The binding site on this protein adenylyltransferase poses a mixed chemical problem. Nonpolar side chains lie among acidic and basic ones, so a binder has to cover a greasy surface without leaving the neighbouring polar groups stripped of water and short of partners.

Target sequence: MSDQMQPVNERIIDILRKNGVKRASFFGSIVRGEMTEDSDVDLLVEFEGRRSLLDLAHLKNELEDAVNRRVDLLTYKSIHPLLKDRILAEQVPII

The starting design was a 64-residue minibinder that met the site with its first and second helices: MSADERFVRSIIRRLKALSRGERAEFRREAGRSLLKQLASIRQRHRGSPHMRGLVDEAFAAFNA

Here is the predicted structure of the unmutated complex.
């Protein structure tokens, strides 16, 4: 069972590293144990350099193809101040 | 009080303090994330009329 789940997480990590992500965490329903069939995979990422909105869109699409569901990407800089403490408190690092 | 209740109360206070323009900007920037957090909290506390009411107040403040 756990070995079958590892390939999905490893695929996510490989995609993130290939795209210059130096730090990443899950947050949201996946870490709260509340995922449903319609839930997004919520990822918080930090890139090694500057990235355009187009670069973010390409990464999002690649991740969605890998996990076969919607992926919501945030960078640490894009977290709204009113939500920052909450999101940072629940995050679970994967890189 | 629970961390969920503390968060919801804080959100209500902050949203009510924003101008109409600031609230519209908040909706664009963080609305999806906030709505997902609120829905999750509401479901976790579905057995609490108090918490359901508080979360519904936050939804109303968000949409005002």
């Amino acid at each position: 069972m756990s070995d079958q789940m590892q390939p999905v997480n490893e695929r996510i990590i490989d995609i993130l590293r290939k795209n210059g992500v130096k730090r990443a965490s899950f947050f949201g329903s996946i870490v709260r144990g509340e995922m449903t069939e319609d839930s997004d995979v919520d990822l918080l990422v930090e890139f090694e350099g500057r990235r355009s909105l187009l670069d973010l869109a390409h990464l999002k699409n690649e991740l969605e193809d890998a996990v076969n569901r919607r992926v919501d990407l945030l960078t640490y800089k894009s977290i709204h101040p009113l939500l920052k403490d909450r999101i940072l408190a629940e995050q679970v690092p994967i890189i | 009080m629970s961390a969920d209740e503390r968060f919801v109360r804080s959100i209500i206070r902050r949203l009510k303090a924003l101008s109409r323009g600031e609230r519209a900007e908040f909706r664009r920037e963080a609305g999806r994330s906030l709505l997902k957090q609120l829905a999750s909290i509401r479901q976790r506390h579905r057995g609490s009329p108090h918490m359901r009411g508080l979360v519904d107040e936050a939804f109303a403040a968000f949409n005002a």

All structures and effects on binding described here came from computation, not experiment. Each step was made on the best design so far and compared with it.

## Step 1: A30Q

After A30Q, in helix 2, the binder showed a large gain in predicted affinity. Ala30 had touched only target His80. Gln30 lay against target Leu74, Ile79 and His80 and hydrogen-bonded to the backbone of Ser78 and His80, suggesting that its length and amide suited polar groups beyond the reach of alanine.

Elsewhere, binder Ile11 and Leu15 gained contact with target Leu82, and binder Arg14 bonded to the backbone of target Pro81. Binder Phe7 and Gln37 lost their packing against target Leu83 and Arg86, respectively. The change was carried forward.

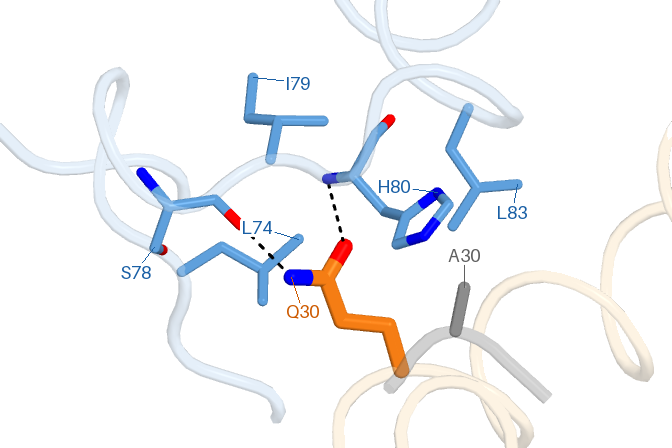
A30Q, with the old side chain in gray, the new one in orange, and target Leu74, Ser78, Ile79, His80 and Leu83 in blue. Each close-up shows one of several predicted models, with close polar atoms joined by dashes; the discussion ignores those that don't recur across predictions.

## Step 2: R14Y

When R14Y was put into helix 1, predicted affinity fell sharply. Arg14 had rested against target Leu82 and hydrogen-bonded to the backbone of Pro81. A rigid aromatic ring probably could not reproduce that combination, although the variant could not be placed reliably on the target. Arg14 was retained.

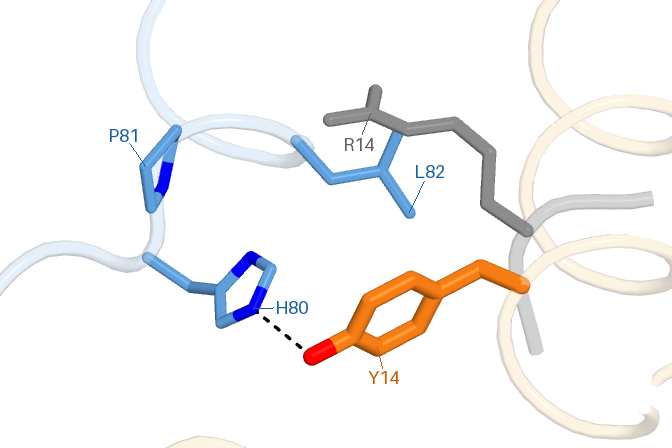
R14Y beside target His80, Pro81 and Leu82.

## Step 3: R32D

The outcome of R32D, in helix 2, was a loss of predicted binding. Binder Arg32 had formed a salt bridge with target Asp40 while lying against the similarly charged Arg70. Aspartate made no lasting contact, and binder Leu15 lost touch with target Leu82. Relieving the repulsion from Arg70 apparently did not make up for placing an acid near target Asp40, and the change was dropped.

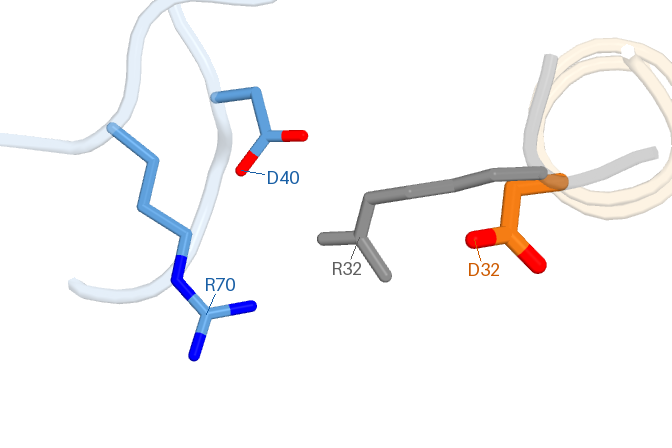
R32D with target Asp40 and Arg70.

## Step 4: I11A

After I11A, in helix 1, the binder gained predicted affinity over the best design so far. Ile11 had packed against target Leu82, which Ala11 only grazed. The contacts do not explain the gain, though a smaller side chain may have eased crowding. Ala11 was carried forward with Gln30.

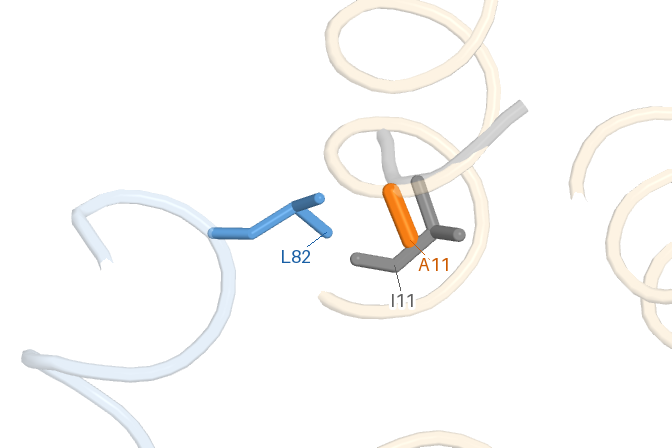
I11A next to target Leu82.

## Step 5: R32E

With R32E in the binder, modelled affinity dropped steeply. The salt bridge from binder Arg32 to target Asp40 was no longer possible, and no dependable bound arrangement emerged. As with aspartate, repulsion from the target's nearby acids was a plausible cause. The change was rejected.

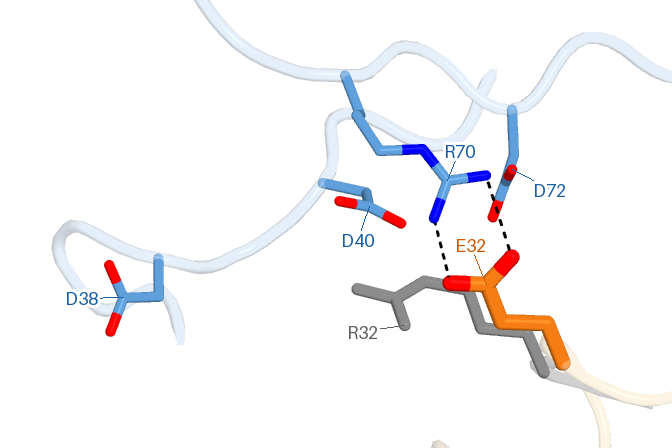
R32E among target Asp38, Asp40, Arg70 and Asp72.

## Step 6: F26H

The result of F26H, in helix 2, was a large loss of predicted binding. Phe26 had covered target His80, Leu82 and Leu83, whereas the variant's position on the target was uncertain. The smaller, more polar histidine ring was probably a poor match for the leucines, and Phe26 stayed.

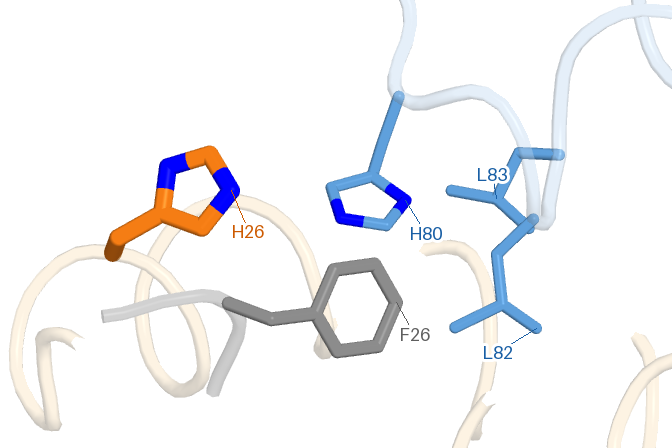
F26H, with the variant laid onto the earlier design's pose, near target His80, Leu82 and Leu83.

## Step 7: Q30A

After the reversion Q30A, predicted affinity was far below that of the best design so far. Alanine still touched target His80 but gave up the backbone hydrogen bonds and the contacts with Leu74 and Ile79. Binder Leu15 also parted from target Leu82, and binder Phe26 from target Leu83. This mirrored the first step, and Gln30 was kept.

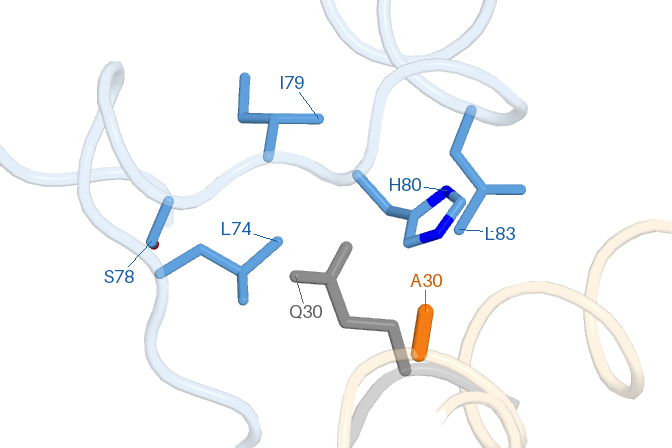
Q30A with target Leu74, Ser78, Ile79, His80 and Leu83.

## Step 8: Q30H

When Q30H was introduced, computed affinity fell markedly. Like alanine, histidine touched only target His80, without glutamine's backbone bonds, and binder Phe26 again lost target Leu83. Polarity alone therefore seemed insufficient, perhaps because a ring cannot position its bonding groups as a flexible amide can. The change was discarded.

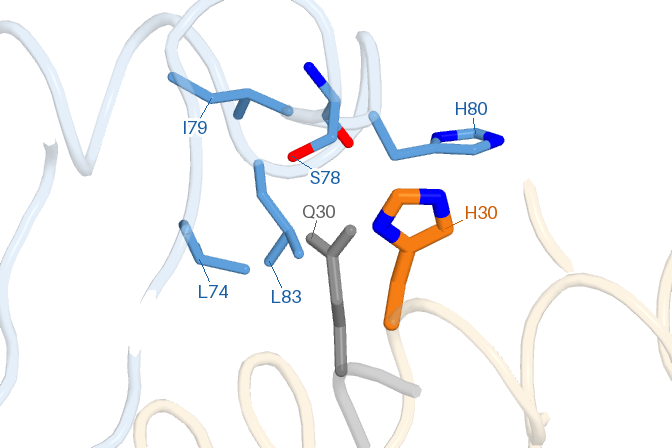
Q30H beside target Leu74, Ser78, Ile79, His80 and Leu83.

## Step 9: L15A

The outcome of L15A, in helix 1, was a large loss of expected binding. Leu15 had leaned on target Leu82, and the shortened variant had no reliable placement. Unlike position 11, this position appeared to need nonpolar bulk against that leucine. Leu15 remained.

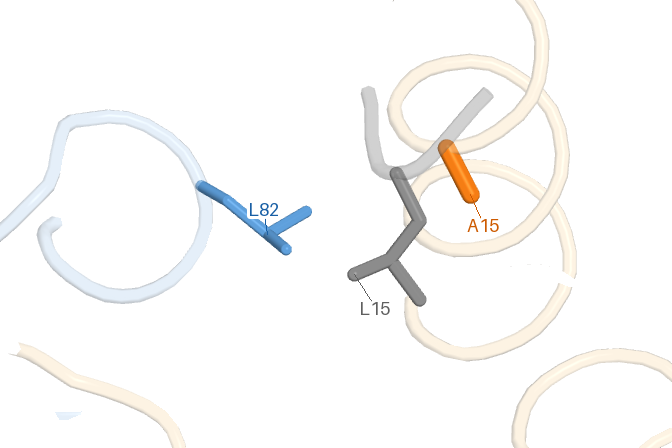
L15A next to target Leu82.

## Step 10: S40N

After S40N, in helix 2, the binder lost predicted affinity. Binder Ser40 had hydrogen-bonded to target Arg32 and Glu34, but asparagine held only Glu34. The compact hydroxyl, which can both donate and accept, probably fitted better between these opposite charges. Serine was retained.

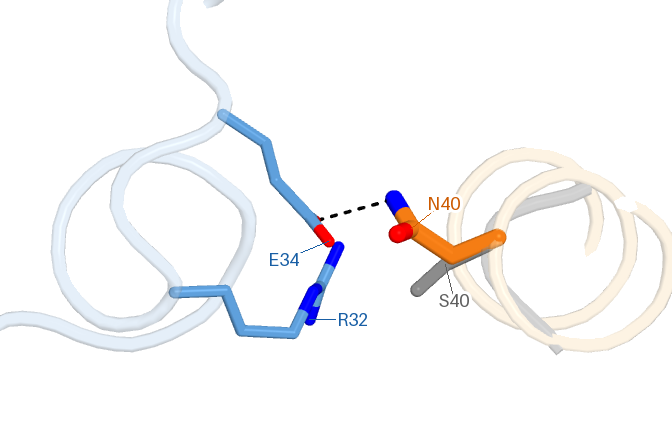
S40N with target Arg32 and Glu34.

## Step 11: I41Y

Putting I41Y into helix 2 lowered predicted affinity greatly. Ile41 had only brushed target Arg86, and tyrosine formed a hydrogen bond to it. However, binder Gln37 lost its bonds to target Arg86 and Glu90, and binder Ser40 its bond to target Arg32. The bulky ring seemed to disrupt a polar network worth more than the new bond, and it was not kept.

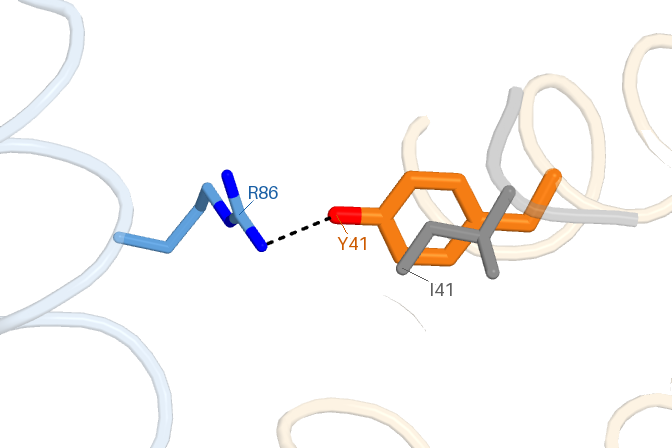
I41Y beside target Arg86.

## Step 12: F26V

F26V resulted in a large loss of modelled binding. The variant could not be positioned with confidence, but valine is probably too short to span target His80, Leu82 and Leu83 as Phe26 had. Together with F26H, this suggested that both size and nonpolar character mattered. Phe26 was again retained.

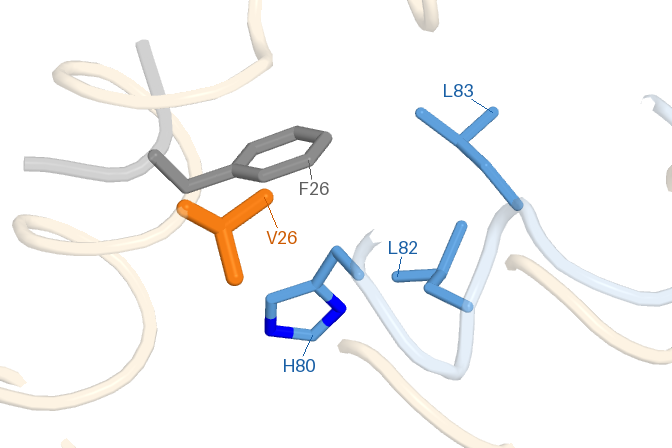
F26V with target His80, Leu82 and Leu83.

## Step 13: L34T

After L34T, in helix 2, the binder showed much lower predicted affinity. Leu34 had sat against target Leu83, and no trustworthy complex was obtained with threonine. The shorter, partly polar side chain presumably covered that leucine poorly. The change was dropped.

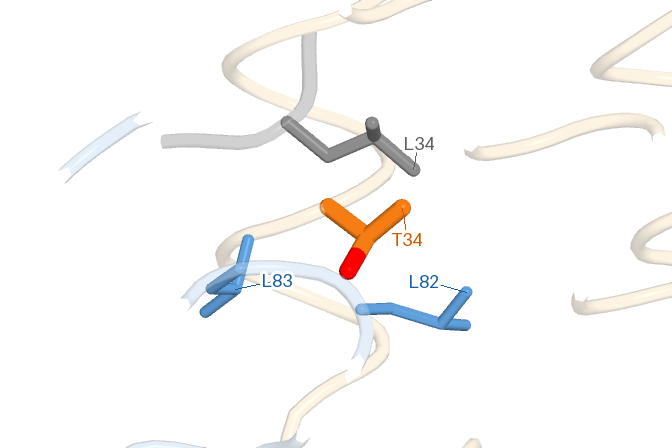
L34T near target Leu82 and Leu83.

## Step 14: R32H

When R32H was put into the binder, predicted affinity held about level. Histidine exchanged arginine's contacts with target Asp40 and Arg70 for packing and a hydrogen bond with target Asp72. The salt bridge thus appeared replaceable, and the earlier losses here more likely reflected negative charge. With no clear gain, binder Arg32 stayed.

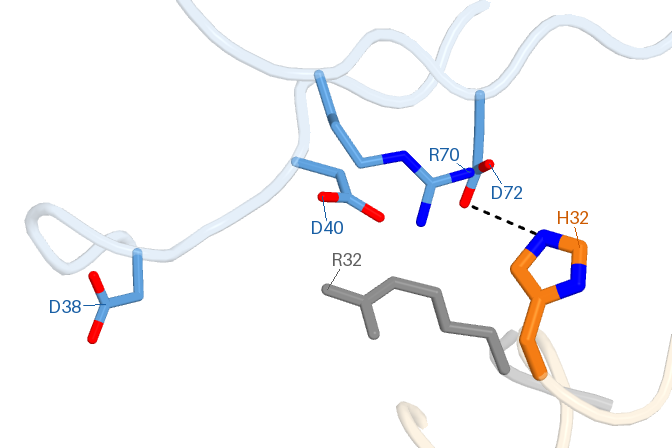
R32H among target Asp38, Asp40, Arg70 and Asp72.

## Step 15: A11Y

The outcome of A11Y was a large loss of computed binding. Ala11 had made only glancing contact with target Leu82, and the tyrosine variant had no well-defined placement. Alanine ranked above both isoleucine and tyrosine, consistent with limited room at this position, and it was kept.

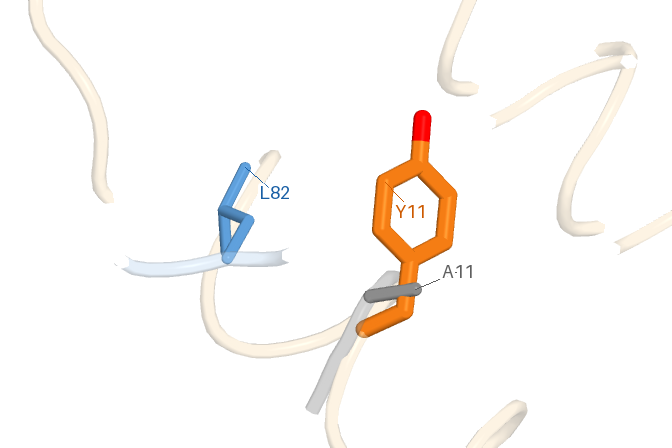
A11Y next to target Leu82.

## Step 16: F7Y

After F7Y, in helix 1, predicted affinity declined. Phe7 had contacted target Leu83 and Arg86 in the best design so far, whereas tyrosine kept only Arg86. Binder Gln30 and Ser33 picked up contact with target Leu83, but binder Gln37 lost its hydrogen bonds to target Arg86 and Glu90. The added hydroxyl may have shifted the ring and unsettled those bonds. The change was rejected.

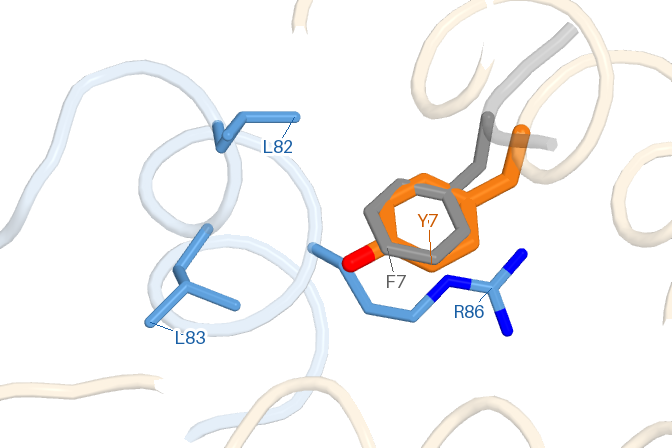
F7Y with target Leu82, Leu83 and Arg86.

## Step 17: R23L and S33I

When R23L and S33I were put into helix 2 together, predicted affinity rose. Ser33 had scarcely reached target Leu83, while Ile33 nestled against target Phe27, Leu74 and Leu83. Binder Arg32 also gained a salt bridge to target Asp72. Neither arginine nor leucine at position 23 made persistent contact with the target. The added nonpolar packing was a plausible explanation, but neither change was tested alone, so the credit could not be assigned. Both were kept.

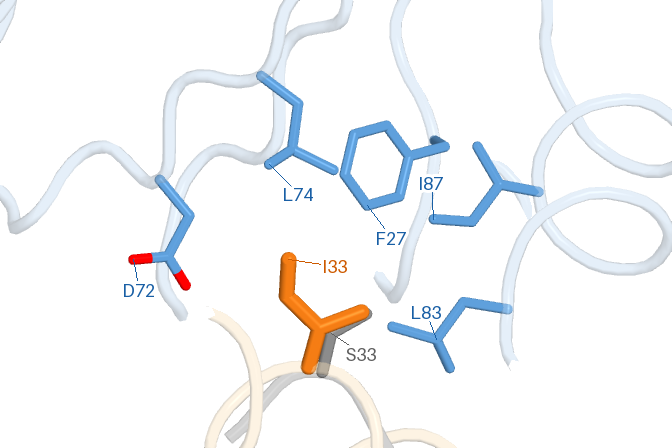
S33I with target Phe27, Asp72, Leu74, Leu83 and Ile87.

## The best design and what the target favors

The best design overall carried I11A, R23L, A30Q and S33I. It ranked far above the start in predicted binding, and its interface was modelled with confidence.

Final sequence: MSADERFVRSAIRRLKALSRGELAEFRREQGRILLKQLASIRQRHRGSPHMRGLVDEAFAAFNA

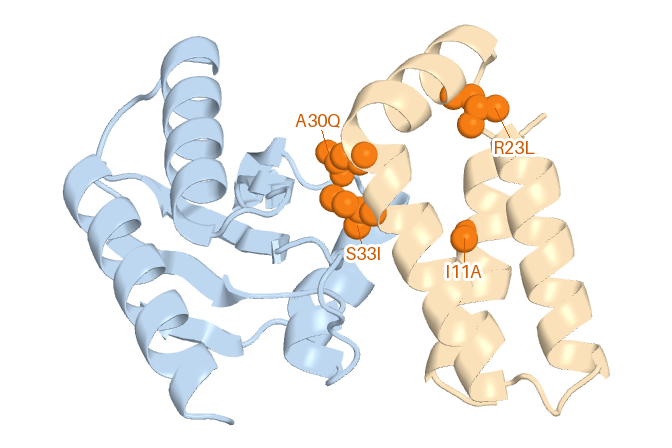
The final complex, with the target in pale blue, the binder in pale orange and the side chains that differ from the start as orange spheres.

The predictions favored a closely fitted nonpolar face over target Leu82 and Leu83, built from binder Phe7, Leu15, Phe26 and Leu34, with a small residue at position 11. Binder Ile33 extended this face toward target Phe27 and Leu74, although it was assessed only alongside Leu23. Glutamine was strongly preferred at binder position 30, where it reached the backbone of target Ser78 and His80, and arginine was strongly preferred to tyrosine at position 14.

On the polar side, the predictions favored serine at binder position 40 and arginine or histidine at position 32. Binder Gln37 bonded to target Arg86 and Glu90, and both variants that lost those bonds ranked lower. Salt bridges joined binder Asp4 to target Arg86, binder Lys36 to target Asp40, Asp42 and Asp72, and binder Arg44 to target Glu34, but their value was not tested. The changes to avoid, by these predictions, were an acid at binder position 32, a bulky ring at 11 or 41, and smaller or more polar replacements for the leucines and phenylalanines of the nonpolar face.